Q: The target is a YkgJ family cysteine cluster protein from Myxococcales: MSEQDKGAARDVRERYRELAAKVDTFFTRVQSRHGSAMQCKAGCTACCHVRLSVTALEASVIREGLAGLPEEERVRLAHRAKQGAPGACPALEADGRCAIYTWRPLVCRSHGVPIRHREPDGETSVSACEKNFEAGAGLPDVSPDCVLDQTTLSTVLGALDAAYADARGARRGERIRLDTLLGDSLL

The starting binder is a nanobody, numbered sequentially along its chain: QVQLQESGGGLVQAGGSLRLSCAASGSIEGYFLMGWYRQAPGKEREFVAGIFSGGLTAYADSVKGRFTISRDNAKNTVYLQMNSLKPEDTAVYYCAVLLLYVDYDDTDDAGFSTYWGQGTQVTVSS

The two are predicted to dock like this:
Amino acid sequence: MSEQDKGAARDVRERYRELAAKVDTFFTRVQSRHGSAMQCKAGCTACCHVRLSVTALEASVIREGLAGLPEEERVRLAHRAKQGAPGACPALEADGRCAIYTWRPLVCRSHGVPIRHREPDGETSVSACEKNFEAGAGLPDVSPDCVLDQTTLSTVLGALDAAYADARGARRGERIRLDTLLGDSLL
Amino acid sequence: QVQLQESGGGLVQAGGSLRLSCAASGSIEGYFLMGWYRQAPGKEREFVAGIFSGGLTAYADSVKGRFTISRDNAKNTVYLQMNSLKPEDTAVYYCAVLLLYVDYDDTDDAGFSTYWGQGTQVTVSS
């Protein structure tokens, strides 16, 4: 890879970190204004019981974070991931915390807030985690600036991931399973 | 609010070129991504090209190497140079500004919003 290509890949990773930080700030705003309607707190694991796949860009950030963990912790995560048990994310610790919280995928940062979805026909709807906003009944009372536009977020992440693939000479659109990513963390 | 005015669309023979322009009324500084989407009859609107603040550009696979996006900050204008046009490029092209700015203490928060232009038709004949 040329020095120009390495610089481009670094720029894309920095833009992704900014995007992730903006999503975290958005989540904090929603909690500040509507926290009584939210159950997203330490120990809530409702969204941690699905299999996730991530973009190559997200995977690169998670790999960097994993490399900084103590070897004992990496071994524990890899072992749990290789068991392949359905029903729980391998990053979920026994105490209900996420072992990769700082580097968690974008979807894990936005879960729990009201999200505007755009259907192929152009119609929109708003939904949230069923533990929040009285399982949807509270959504009409949410401030418009506390509704996250999924299409905008997906488009920006997709554009960044495509640029990341191009900077590395890699195939665009690669998805990596989180359990595979964590299972390989010792490599 | 930001208003977007596209221009430069039209009819062109396959292999030809067009240059689209999108002028914003108001400042586009601080926006996360500005760019172009297109929608062909019977298809979903799809991303074509974008320029991030700071100058990073991104392109859809179908247009990479043929289209070039650029920005003139002094004129609040984004350009899409479209070369080697194909019939498959026929669509309505929309300028878009994607705002991801969230100021924790600011009550005038636009959040994660997209502003759209009215669209300009590009037709590429075989």

A: All structures and binding effects here are computed, not measured.

Q: The first round changes the binder's T to W at position 57 and F to Y at position 112. T57 grazes target A163, while F112, in CDR3, nestles among target K22, V23, F26, L148 and L153. What does this do to the strength of the complex?

A: It greatly weakens it in the prediction, so the starting design stays. No reliable pose emerges. A hydroxyl may suit that largely hydrophobic pocket poorly, but the bulky tryptophan could also be responsible.

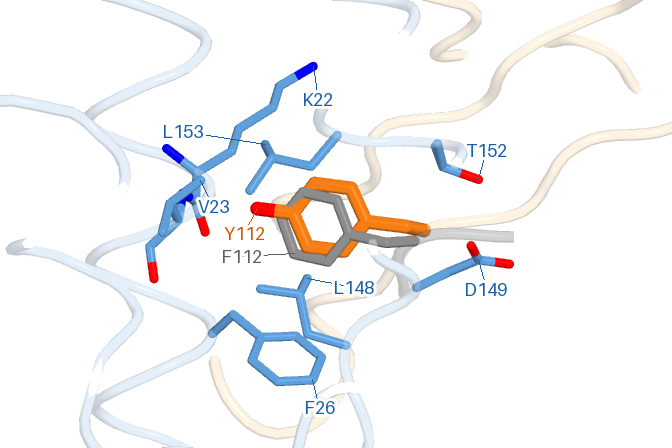
F to Y at position 112, with the old side chain gray, the new one orange and target residues, including F26, L148 and L153, blue. Each close-up shows one of several predicted models, with close polar atoms joined by dashes; a bond that most other predictions lack is treated as absent in the text.

Q: Next come Y to S at position 104 and T to A at position 114, in CDR3. Y104 skims target T25, T28, R29 and S32, and T114 hydrogen-bonds to target T152. Which direction does affinity move?

A: Upward, as predicted, making this the best design so far. S104 has no stable contact, and A114 only brushes target T152. The thinner contacts don't explain the gain.

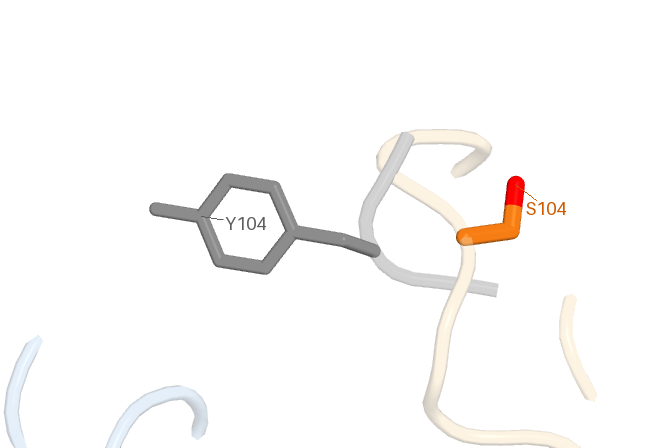
Y to S at position 104, with the old binder overlaid on the new pose and no target residue near enough to draw.

Q: Suppose L to T at position 99 and S to N at position 113 were introduced. L99 has no lasting contact, and S113 grazes target T152. What would happen to binding?

A: Little change is predicted, and neither mutation is kept. T99 brushes target T152, and N113 forms a backbone hydrogen bond to it. Gains and losses elsewhere may cancel out.

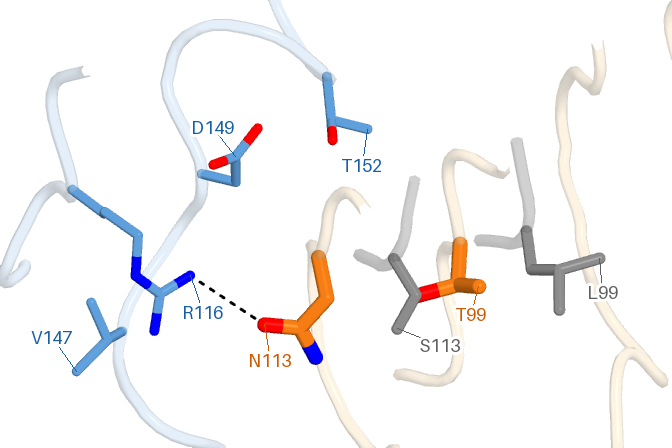
S to N at position 113 and L to T at position 99, with target R116, V147, D149 and T152.

Q: Any binding benefit from F to L at position 52 with Y to R at position 101? F52, in CDR2, rests on target A159 and L160; Y101, in CDR3, skims target R29.

A: None. The pair is a predicted liability and is dropped. L52 holds target L160 but loses A159, and R101 grazes target R29. Reduced packing, neighbouring positive charges or both could be the cause.

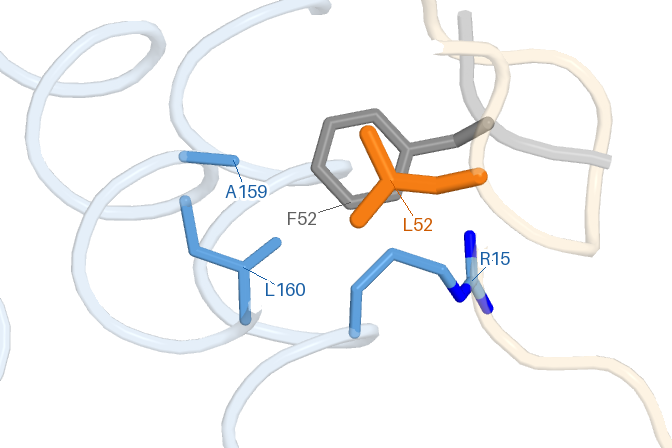
F to L at position 52, with target R15, A159 and L160.

Q: Does Y to D at position 101, replacing that same tyrosine beside target R29, outperform the best design so far?

A: Yes, it is predicted to, and it carries forward. D101 makes no stable contact, but binder F32 gains packing on target L160, and binder A110 a backbone hydrogen bond to target R29. A negative charge may suit the surroundings of that arginine, or let the loop settle differently.

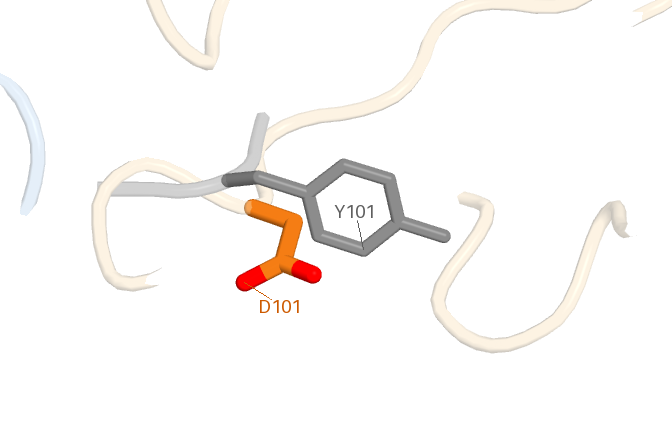
Y to D at position 101, with no target residue near enough to draw.

Q: What does T in place of the ring lying on target A159 and L160, F to T at position 52, do to the complex?

A: It sharply weakens predicted binding, so F52 stays. The binder can no longer be placed with confidence. Small, polar threonine probably cannot cover this hydrophobic patch of helix.

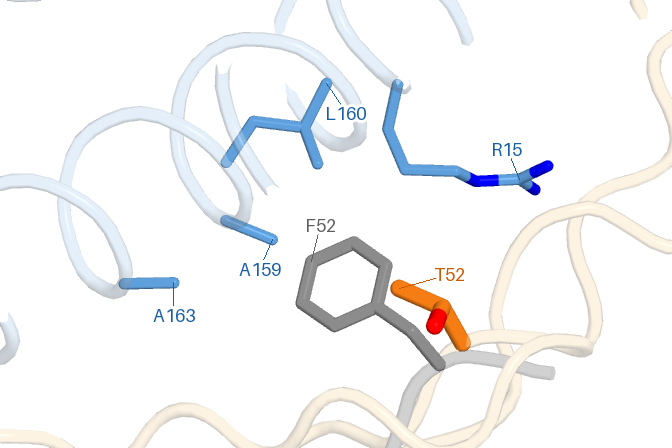
F to T at position 52, with target R15, A159, L160 and A163.

Q: In CDR3, L98 leans on target T155 and V156, and T107 brushes target D145. Which way does affinity move with L to A at position 98 and T to P at position 107?

A: Predicted affinity rises, and both are kept. A98 only grazes target V156, and P107 skims target P144 and D145. Binder A114 gains a backbone hydrogen bond to target T152. Less bulk or a stiffer loop may improve the seating, but neither mutation is tested alone.

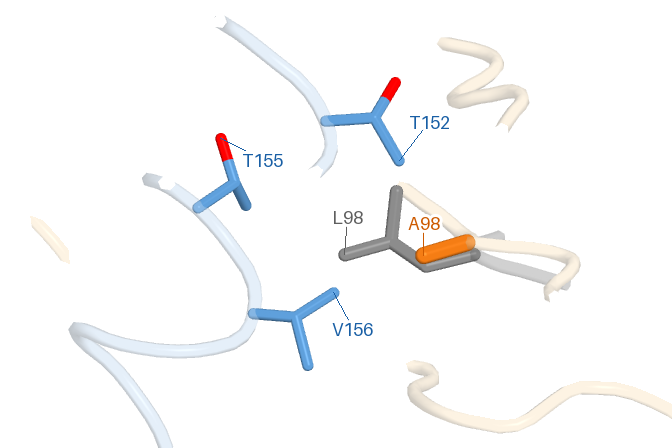
L to A at position 98, with target T152, T155 and V156.

Q: Suppose CDR2 took F to V at position 52 and S to Y at position 53. F52 still covers target A159 and L160, and S53 just reaches target R15. What would happen?

A: Binding would be expected to weaken, so both are discarded. Each new side chain presses against target R15, and V52 retains target L160 but loses A159. The added contacts apparently don't make up for the missing phenylalanine.

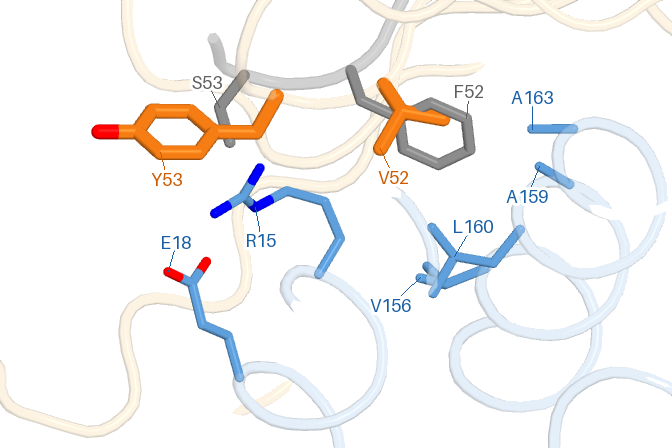
F to V at position 52 and S to Y at position 53, with target residues including R15, A159 and L160.

Q: Any benefit from F to M at position 32 and V to A at position 102? F32, in CDR1, lies against target R15 and V156. V102 meets target K22 and T25, with a backbone hydrogen bond to R29.

A: No, modelled binding suffers, and neither stays. Both positions keep those contacts, with M32 adding target L19 and A102 adding target F26, so the local contacts don't account for the decline.

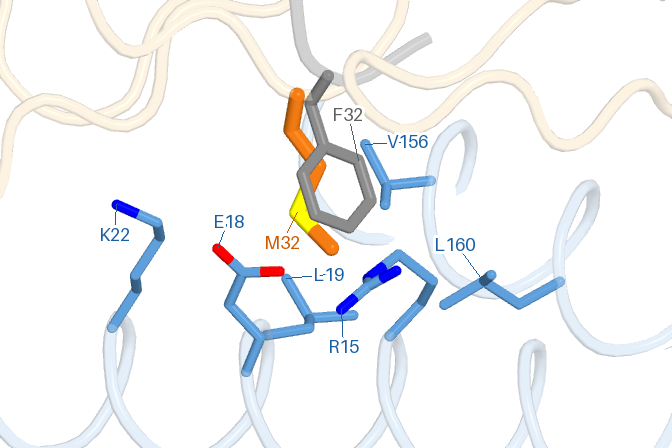
F to M at position 32, with target residues including R15, L19 and V156.

Q: Binder S113 touches target T152 only lightly. Does S to F at position 113 beat the best design so far?

A: No, they are predicted to perform alike, and serine stays. F113 also just grazes target T152, suggesting the ring finds little to bury itself against.

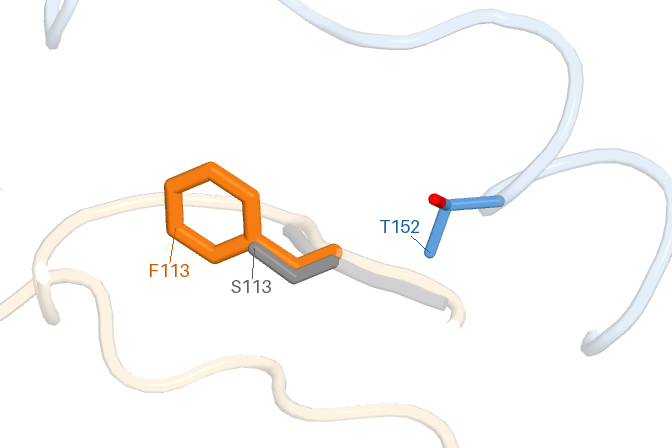
S to F at position 113, with target T152.

Q: Now take F to W at position 52 and F to N at position 112. F52 sits on target A159 and L160, and F112 among target K22, V23, F26, L148 and L153. What happens to the strength of the complex?

A: It falls steeply in the prediction, and the pair is rejected. W52 keeps its position's contacts and adds target R15. N112 hydrogen-bonds to the backbone of target D149 but retains only L148 from the pocket. Vacating that pocket is the likelier cause, though tryptophan may contribute.

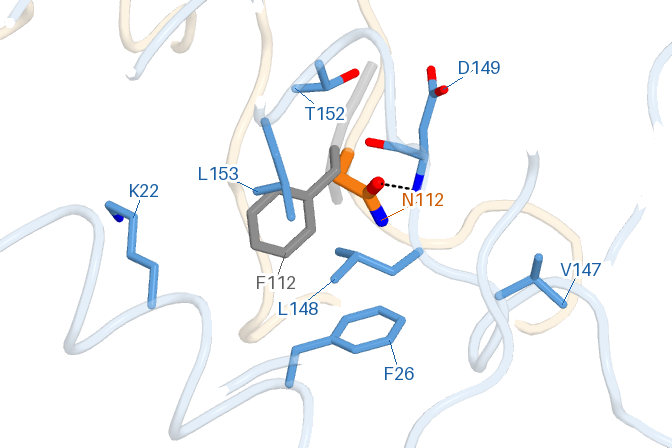
F to N at position 112, with target residues including F26, L148 and D149.

Q: Where does affinity go with L to F at position 33 and S to V at position 113? L33, in CDR1, rests on target A159, and S113 skims target T152.

A: Downward, by prediction, so neither is kept. F33 spreads across target T155, V156 and A159, while V113 still only skims T152. Binder A110 loses its hold on target F26 and R29, perhaps because the added bulk shifts the binder.

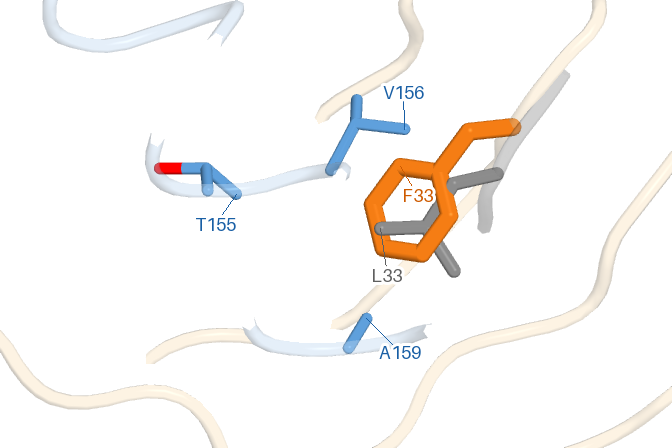
L to F at position 33, with target T155, V156 and A159.

Q: Suppose the mutations were L to W at position 33 and Y to M at position 59. L33 contacts target A159, and Y59, in CDR2, brushes target A162. How would binding respond?

A: It is predicted to weaken, leaving the best design so far unchanged. W33 lies on target V156 and A159, and M59 makes a backbone hydrogen bond to target R172. However, binder F47, A58 and K64 lose packing on target A162, A163 and D166, respectively. A large ring at 33 may again disturb the fit.

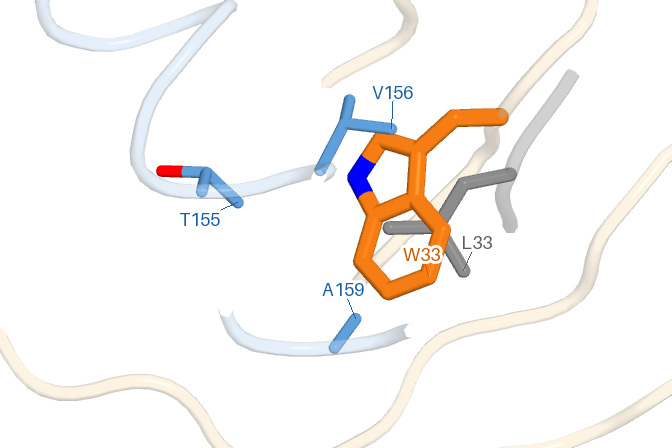
L to W at position 33, with target T155, V156 and A159.

Q: Any benefit from A to G at position 98 and V to T at position 102? A98 grazes target V156, while V102 packs against target K22 and T25 and hydrogen-bonds to R29.

A: None. They are a large predicted liability and are dropped. G98 has no stable contact, and T102 keeps target T25 and R29 but loses K22. Glycine may loosen CDR3, and threonine offers less hydrophobic surface; either could matter.

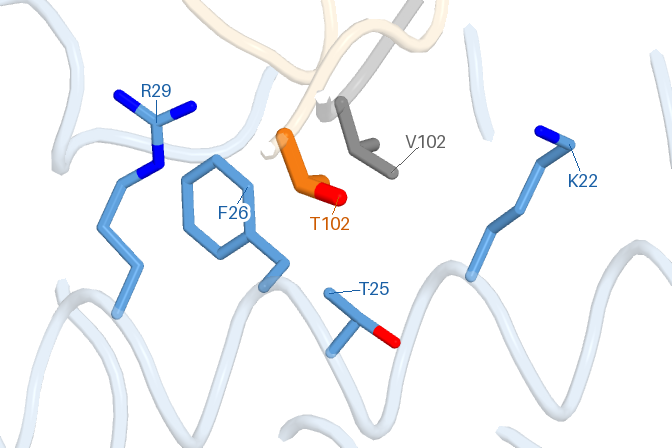
V to T at position 102, with target K22, T25, F26 and R29.

Q: Binder D108 and S113 lightly touch target P144 and T152, respectively. Does D to T at position 108 with S to A at position 113 outperform the best design so far?

A: Yes, computed binding improves, and both carry forward. T108 has no lasting contact, and A113 still grazes target T152. Binder F52 gains target R15 and A163, and binder Y59 a backbone hydrogen bond to target D166. Removing a negative charge near the target loop bearing D145 might help, though the mutations' effects aren't separated.

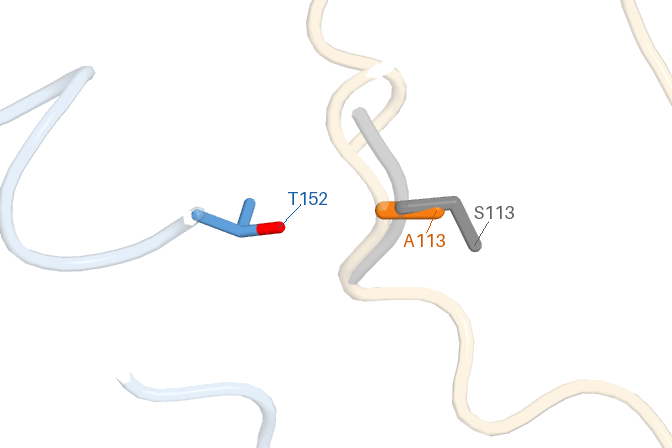
S to A at position 113, with target T152.

Q: What does F to E at position 112, in the pocket of target K22, V23, F26, L148 and L153, do to the complex?

A: It is predicted to weaken it severely, so F112 stays. E112 loses all that packing and merely brushes target D149. A carboxylate is probably too costly to bury there, especially near an aspartate.

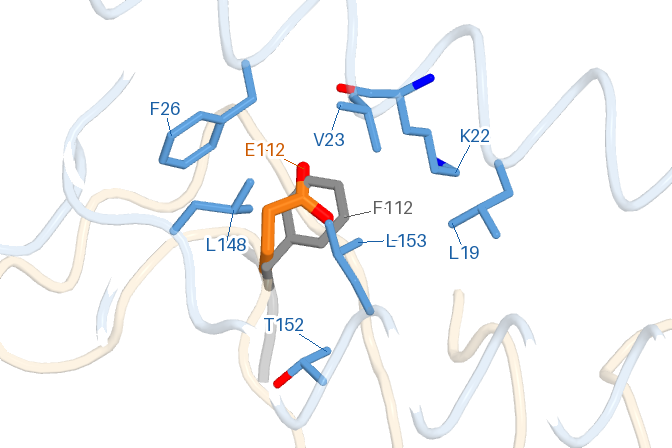
F to E at position 112, with target residues including K22, F26, L148 and L153.

Q: Which design is best overall?

A: The one carrying A98, D101, S104, P107, T108, A113 and A114. It has a confidently modelled interface and is predicted to bind far better than the start: QVQLQESGGGLVQAGGSLRLSCAASGSIEGYFLMGWYRQAPGKEREFVAGIFSGGLTAYADSVKGRFTISRDNAKNTVYLQMNSLKPEDTAVYYCAVALLDVDSDDPTDAGFAAYWGQGTQVTVSS

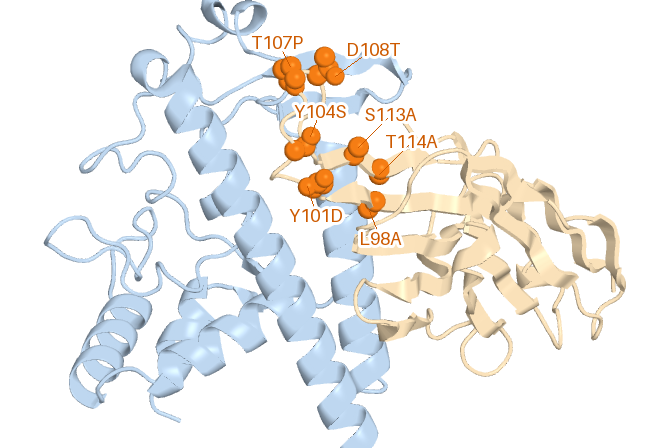
The final complex, with the target pale blue, the binder pale orange and side chains that differ from the start as orange spheres.

Q: What does this target want from a binder?

A: The predictions favor phenylalanine at two binder positions: 112, in the pocket around target F26, L148 and L153, and 52, over target A159 and L160. Single mutations support both. Paired mutations suggest, less firmly, keeping binder F32 against target R15 and V156, and binder V102 against target K22 and T25.

Around those anchors, the predictions favor aspartate at binder position 101 and, as parts of pairs, alanine at 98, 113 and 114, serine at 104, proline at 107 and threonine at 108. They argue against polar or charged replacements at 112 and smaller residues at 52, and more tentatively against aromatic bulk at 33 or glycine at 98. Extra contacts alone are a poor guide, since several variants gain some and still lose predicted affinity.